Target, recombination protein NinB from an unclassified Bradyrhizobium: MGFALTIIRTQKDREEAMLWVTKAPIGTRIELRGPKRSKEQSDKMWAMLTDIVKAGKTINDRKLTTEEWKVVFLQALGHEPDVLPTLDGKGFFSLGYSSSKLSKEEMSDLIEYIYAWGAENSMVWSDPELASYQQMARR

Starting nanobody, numbered sequentially along its chain: QLQLVESGGGLVQAGGSMRLSCAASGSIRNRKMGWHRQAPGKQRELVAAIRIFGTEYDDSVKGRFTISRDNTKNTVYLQMNSLKVEDTAVYYCARQPFGPRGRETYWGQGTQVTVSS

Folding the sequences together gives this model.
């Protein structure tokens, strides 16, 4: 038994997915995830992180890379790092935090969290949509 | 500790309008806020939510209800138009955490909305 992936785009897709579940052998694992984040969301997040680095923001006087800022924000949102058991099974080790498998909703939360942090840290965003929103919110 | 206090509920005739307010004891700027409702014998359900960059509505209220907020007054509103008897419920204001492991949803005490035919 390998992995099977079905994306529900139509009611027919939903009905087919339900049929698969009905016929799946006992012991089958089933995972439901929301829609994957878009390239546009990912690009927006990376642009925001780049803005933070270019603005010279620090934590405890330490400069961070964009990847490090991403990890800091994921941790702050309460995401847990991926862990795997050691080969001998006696412990676990961390794979770190990843944004690549976030759903659209999870990525939206991350972007909004970064935005809210920026409002408290004097950020000016290069993304035109975010910059427009900042201007309107100044009232 | 954040407190949320709903107001504006009461008795209204079907087809009427009502505006609920939710006053927060602290800043709601750049926070996820929402209205939920609970009818007798039913589970609490999301009615409307307002995020930094958008709003969401339950299908049963879409086009009739509007969520909004005034960040300077730390107040969230729910404008309810074309009210139906099935909208009768206790309405709760909520501040929801960002992320999958946000530690607290803050809830108000609720305000009763009763729609008579």
């Amino acid at each position: 038994m390998g992995f099977a992936l079905t994306i529900i785009r139509t009611q027919k897709d939903r009905e087919e997915a339900m049929l698969w579940v009905t016929k799946a052998p006992i012991g089958t694992r089933i995972e439901l995830r929301g829609p994957k984040r878009s390239k546009e969301q990912s690009d927006k997040m990376w642009a925001m992180l780049t803005d933070i680095v270019k603005a010279g923001k620090t934590i405890n006087d330490r400069k961070l890379t964009t990847e490090e800022w991403k990890v800091v924000f994921l941790q702050a949102l309460g995401h847990e790092p991926d862990v795997l058991p050691t080969l001998d099974g006696k412990g676990f080790f961390s794979l770190g935090y990843s944004s690549s498998k976030l759903s659209k909703e999870e990525m939206s939360d991350l972007i909004e969290y970064i935005y809210a942090w920026g409002a408290e840290n004097s950020m000016v965003w290069s993304d035109p949509e975010l910059a427009s929103y900042q201007q309107m919110a100044r009232r | 500790q954040l407190q949320l206090v709903e107001s504006g509920g009461g008795l209204v005739q079907a087809g009427g309008s009502m505006r609920l307010s939710c006053a927060a004891s602290g800043s709601i700027r750049n926070r996820k806020m929402g209205w939920h409702r609970q009818a007798p014998g039913k589970q609490r359900e999301l009615v409307a939510a307002i995020r930094i960059f958008g709003t969401e509505y339950d299908d049963s209220v879409k086009g009739r209800f509007t969520i909004s907020r005034d960040n300077t007054k730390n107040t969230v509103y729910l404008q309810m138009n074309s009210l139906k008897v099935e909208d009768t419920a206790v309405y709760y204001c909520a501040r929801q955490p960002f992320g999958p492991r946000g530690r607290e949803t803050y809830w108000g005490q609720g305000t009763q909305v009763t729609v008579s035919s």

All structures and binding effects here are computed, not measured, and may be mistaken.

## R101S

What happens when the binder's CDR3 receives the replacement R101S?

Result: The replacement is predicted to be tolerated, with no clear gain, so the starting design remains the template. R101 lies against target G78 and forms a salt bridge with target E80, whereas serine only grazes target L77. Binder I52 also loses contact with target Y133. These interactions appear dispensable here.

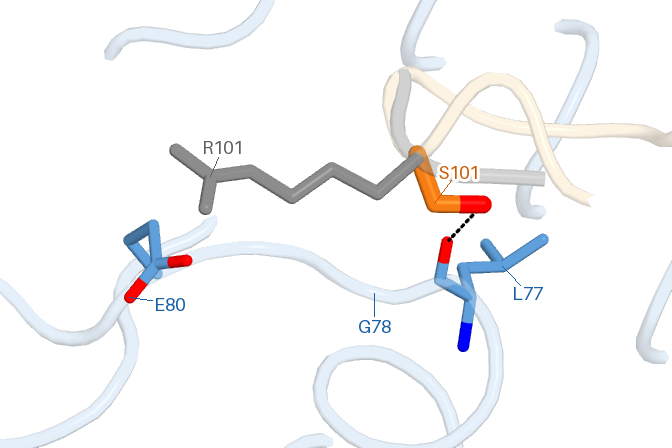
R101S near target L77, G78 and E80, with the old side chain gray, the new one orange and target residues blue. The close-ups each come from a single predicted structure, whose polar contacts are dashed; the text follows the consensus of the predictions, so the two can differ.

## F53Y

How does adding a hydroxyl in CDR2, through F53Y, affect binding?

Result: The variant is predicted to bind much more weakly. F53 nestles among target E112, Y115, L130 and Y133. The tyrosine variant cannot be placed reliably, but this largely nonpolar site may lack room or a partner for the hydroxyl.

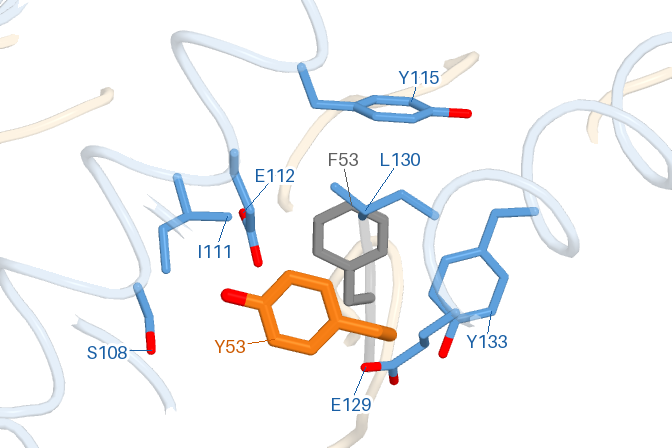
F53Y among target E112, Y115, L130 and Y133.

## I52K and F53M

What follows from combining I52K and F53M in CDR2?

Result: The pair is strongly disfavored by the calculation. Both original residues contact target E112, Y115 and Y133, and no dependable binding geometry emerges for the variant. Adding a charge, losing a flat ring, or both could be responsible.

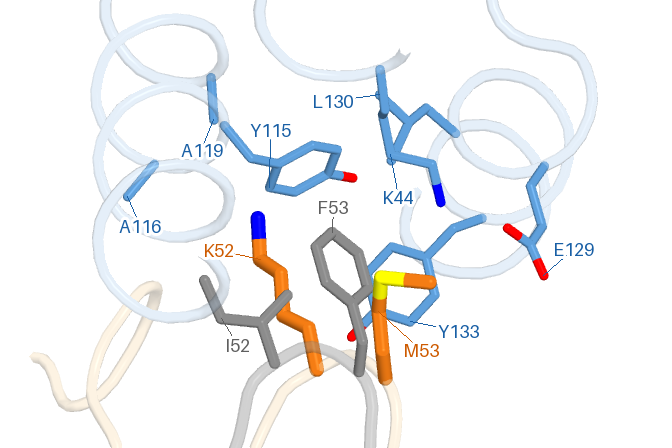
I52K and F53M overlaid on the template's pose, near target Y115, L130 and Y133.

## R51Y and P100I

How does the binder fare with R51Y in CDR2 and P100I in CDR3?

Result: It is predicted to bind far more weakly. In the template, R51 forms salt bridges with target D109 and E112, and P100 rests on target H79. Tyrosine cannot supply that charge, a plausible cost, though the variant's placement is uncertain and P100I may contribute.

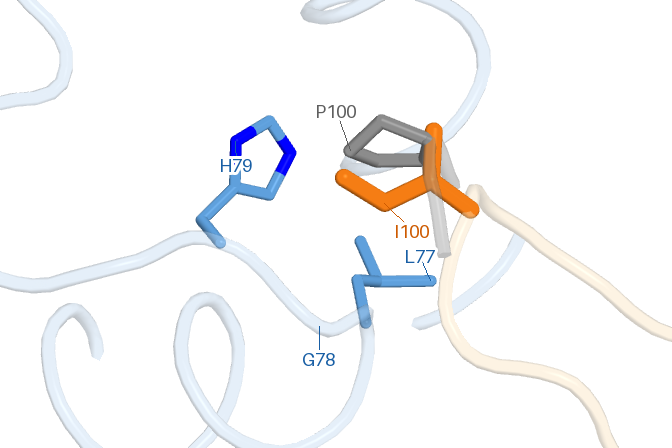
P100I beside target L77, G78 and H79.

## F98R

What does exchanging a ring for a positive charge, F98R, do in CDR3?

Result: The variant is predicted to bind more tightly and becomes the template. F98 touches target D109, E112 and Y113, and arginine retains D109 and Y113. Elsewhere, binder K32 and R51 gain salt bridges to target E105, while binder N30 leaves target Y115 and binder I52 loses its hydrogen bond to target Y133. A positive side chain probably suits this acidic helix, and the resettled interface may also help.

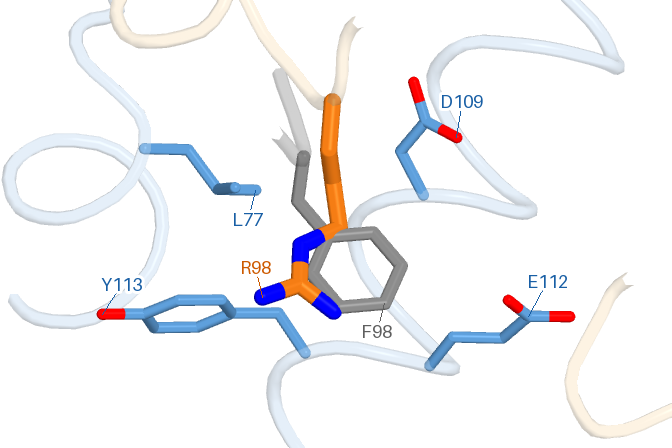
F98R with target L77, D109, E112 and Y113.

## F53H and P100H

What is the effect of placing histidines in CDR2 and CDR3 through F53H and P100H?

Result: The pair is predicted to be severely damaging. Template F53 sits against target Y115, L130 and Y133, and P100 against target G78 and H79. Histidine may be too polar for the first site, but the variant's contacts are uncertain and neither replacement is isolated.

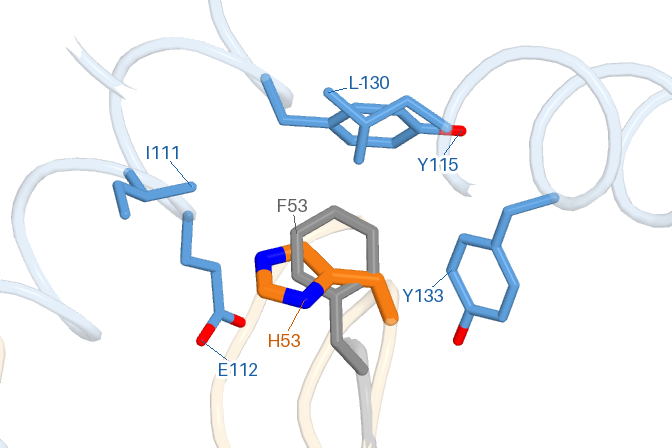
F53H among target I111, E112, Y115, L130 and Y133.

## I52R

How does CDR2 respond to an extra positive charge, I52R?

Result: The calculation strongly disfavors it. I52 lies against target E112 and Y115, with its backbone hydrogen-bonded to E112. The variant has no trustworthy bound model. Consistent with the I52K combination, this position seems to need compact hydrophobic packing despite the nearby acid.

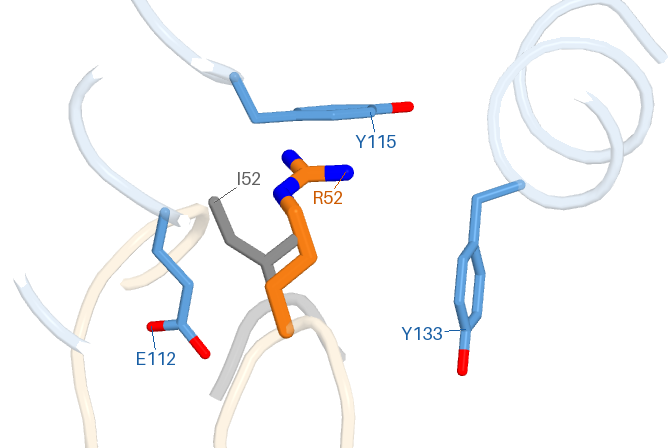
I52R beside target E112, Y115 and Y133.

## N30S, R98K and R101N

What comes of N30S in CDR1 together with R98K and R101N in CDR3?

Result: Binding is predicted to be much weaker. In the template, N30 touches target A116, R98 meets target D109 and Y113, and R101 now hydrogen-bonds to the target backbone at Q75, A76 and L77. Without a reliable structure for the variant, the loss cannot be assigned among these sites.

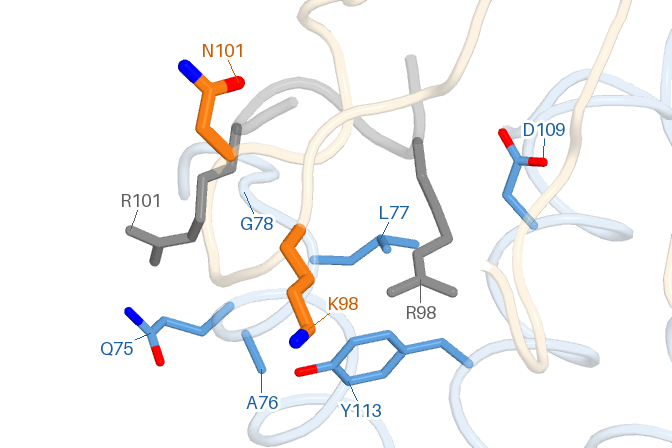
R98K and R101N near target Q75, A76, L77, D109 and Y113.

## K32R

Does it matter if CDR1 trades one basic residue for another, K32R?

Result: The variant is predicted to bind more weakly. Arginine preserves the salt bridge to target E105, but binder R51 loses its contacts with target E105 and S108. The bulkier group may disturb R51, at a cost outweighing any relief as binder E56 moves away from the similarly charged E105.

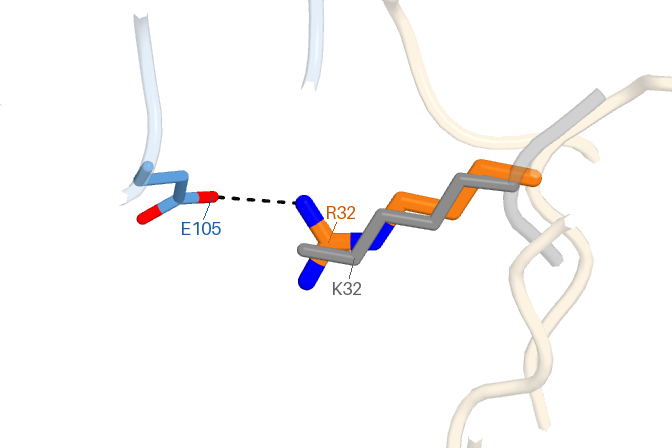
K32R beside target E105.

## R98N and R101H

What happens when CDR3 takes R98N and R101H?

Result: The combination is predicted to be highly damaging. It replaces the arginines facing target D109 and Y113 and the target backbone from Q75 to L77, and no convincing complex emerges. Since R101S is tolerated in the starting design, R98N is the likelier cause, though it is not tested alone.

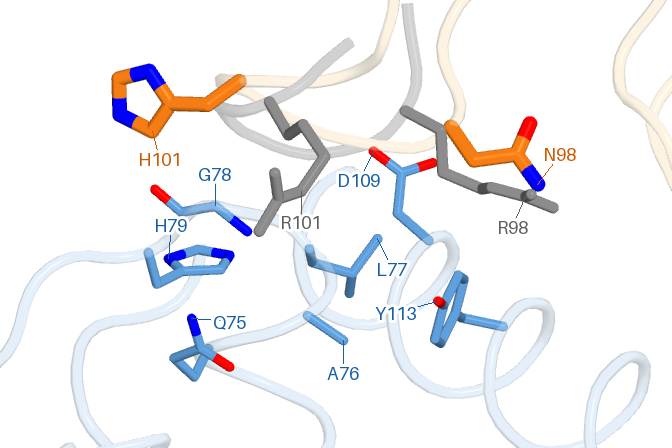
R98N and R101H near target Q75, L77, D109 and Y113.

## N30G and G99N

How do N30G in CDR1 and G99N in CDR3 affect the design?

Result: They are heavily disfavored by the calculation. Template N30 touches target A116, and the backbone of G99 hydrogen-bonds to target D109. The variant's binding mode is unresolved. A side chain at binder position 99 might crowd that close approach, while glycine at 30 offers less packing surface.

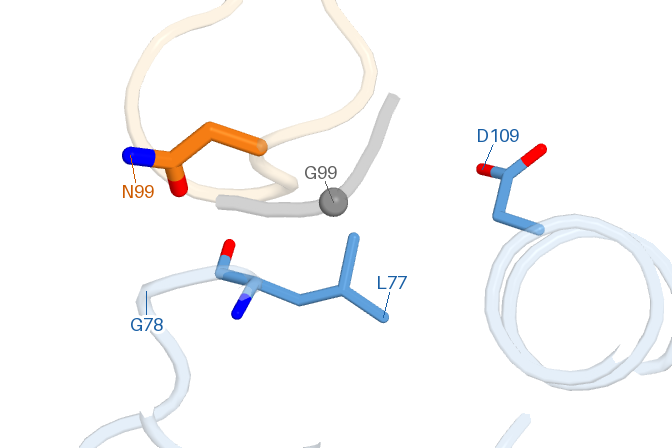
G99N near target L77, G78 and D109.

## N30F and R101N

What does pairing N30F in CDR1 with R101N in CDR3 do?

Result: The pair is predicted to be advantageous and enters the template. Where N30 reaches only target A116, F30 covers Y115, A116 and A119. Binder N101 gives up hydrogen bonds to target Q75 and A76 but keeps the backbone bond to L77. Broader hydrophobic packing is a plausible explanation, although the two effects are not separated.

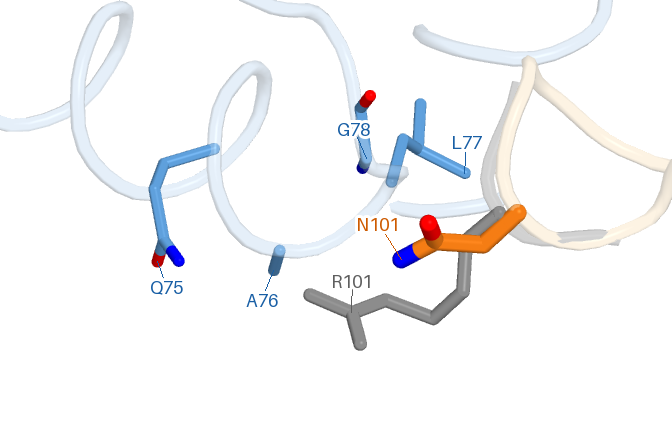
R101N alongside target Q75, A76, L77 and G78.

## Q96H, P100K and N101R

How does a CDR3 carrying Q96H, P100K and N101R compare?

Result: This variant is predicted to bind more tightly and becomes the template. K100 keeps proline's contacts with target G78 and H79, adding a salt bridge to E106 and a backbone hydrogen bond to L77. Binder R101 retains its own backbone bond to L77 but loses packing, and neither residue at binder position 96 steadily touches the target. The contacts suggest a role for K100 without isolating it.

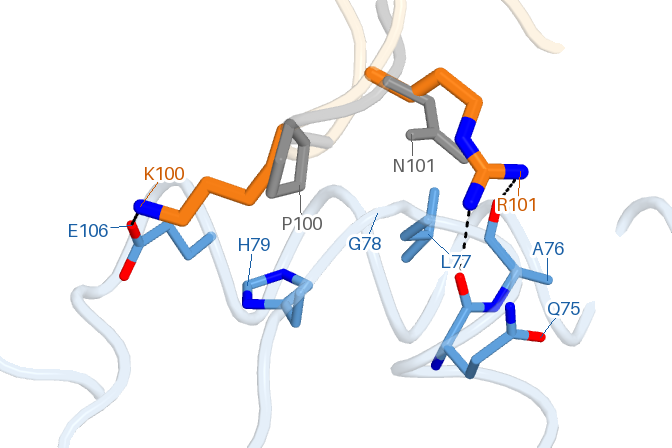
P100K and N101R with target L77, G78, H79 and E106.

## R51K

What is the effect of the charge-preserving replacement R51K in CDR2?

Result: It is disfavored by the calculation. R51 forms salt bridges with target E105, D109 and E112 and hydrogen-bonds to the E105 backbone. Lysine only hydrogen-bonds to target S108 and touches E112. Arginine's broad guanidinium group seems better able to engage several acids at once.

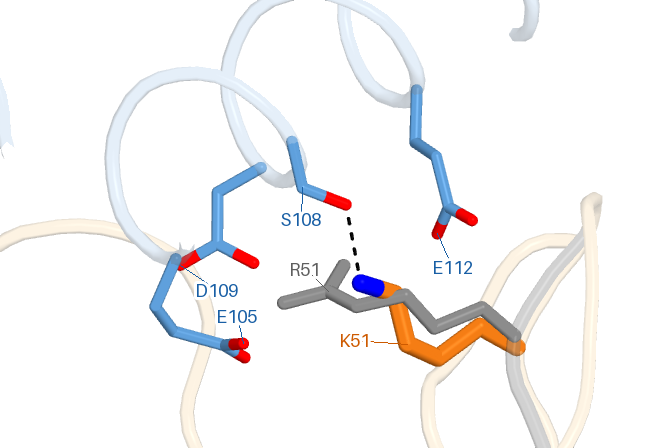
R51K among target E105, S108, D109 and E112.

## F53I and P97A

How does the binder respond to F53I in CDR2 with P97A in CDR3?

Result: It is predicted to bind more weakly. I53 keeps target L130 and Y133 and gains E129, but loses I111, E112 and Y115. Binder residue 97 only brushes target D109 either way. Lost helix packing may explain the decline, though removing proline could also loosen CDR3.

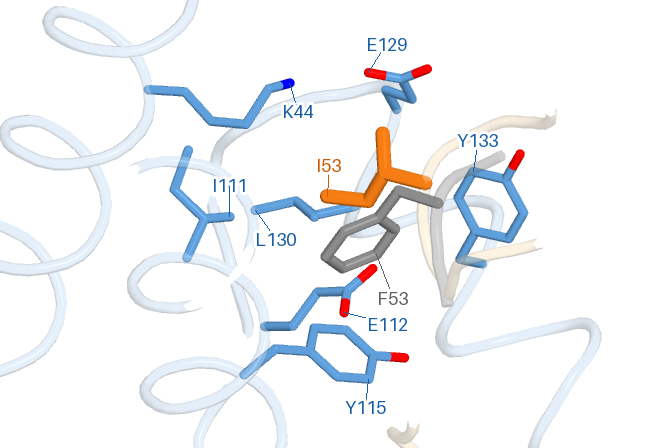
F53I among target I111, E112, Y115, E129, L130 and Y133.

## What the target wants

The best design overall carries N30F, Q96H, F98R and P100K and is predicted to bind much more tightly than the start.

Its sequence: QLQLVESGGGLVQAGGSMRLSCAASGSIRFRKMGWHRQAPGKQRELVAAIRIFGTEYDDSVKGRFTISRDNTKNTVYLQMNSLKVEDTAVYYCARHPRGKRGRETYWGQGTQVTVSS

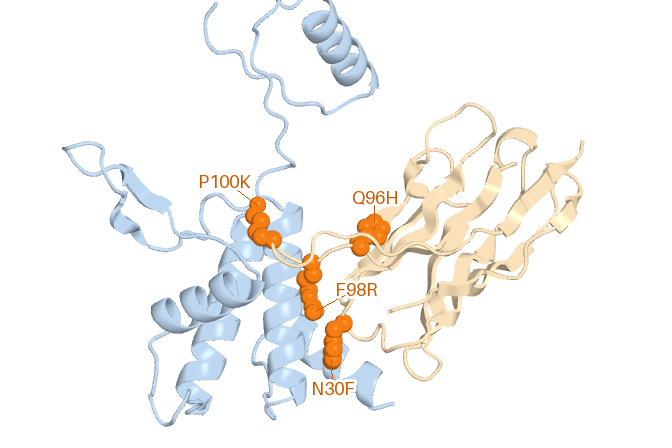
The final complex, with the target pale blue, the binder pale orange and the side chains of N30F, Q96H, F98R and P100K as orange spheres.

The predictions favor positive side chains facing the target's acidic helix at E105, E106, D109 and E112. On the binder, that means arginine at 51 and 98, lysine at 32 and, less certainly, lysine at 100. They also favor hydrophobic packing around target Y115, supplied by binder I52, F53 and probably F30. Backbone hydrogen bonds complete the interface, from binder G99 to target D109 and from binder positions 100 and 101 to target L77. The side chain at 101 appears relatively free to vary.

The calculations argue against positive charge at binder position 52, departures from phenylalanine at 53 and, tentatively, a side chain at 99. They also discourage swapping lysine and arginine at 32 or 51, where shape seems to matter along with charge.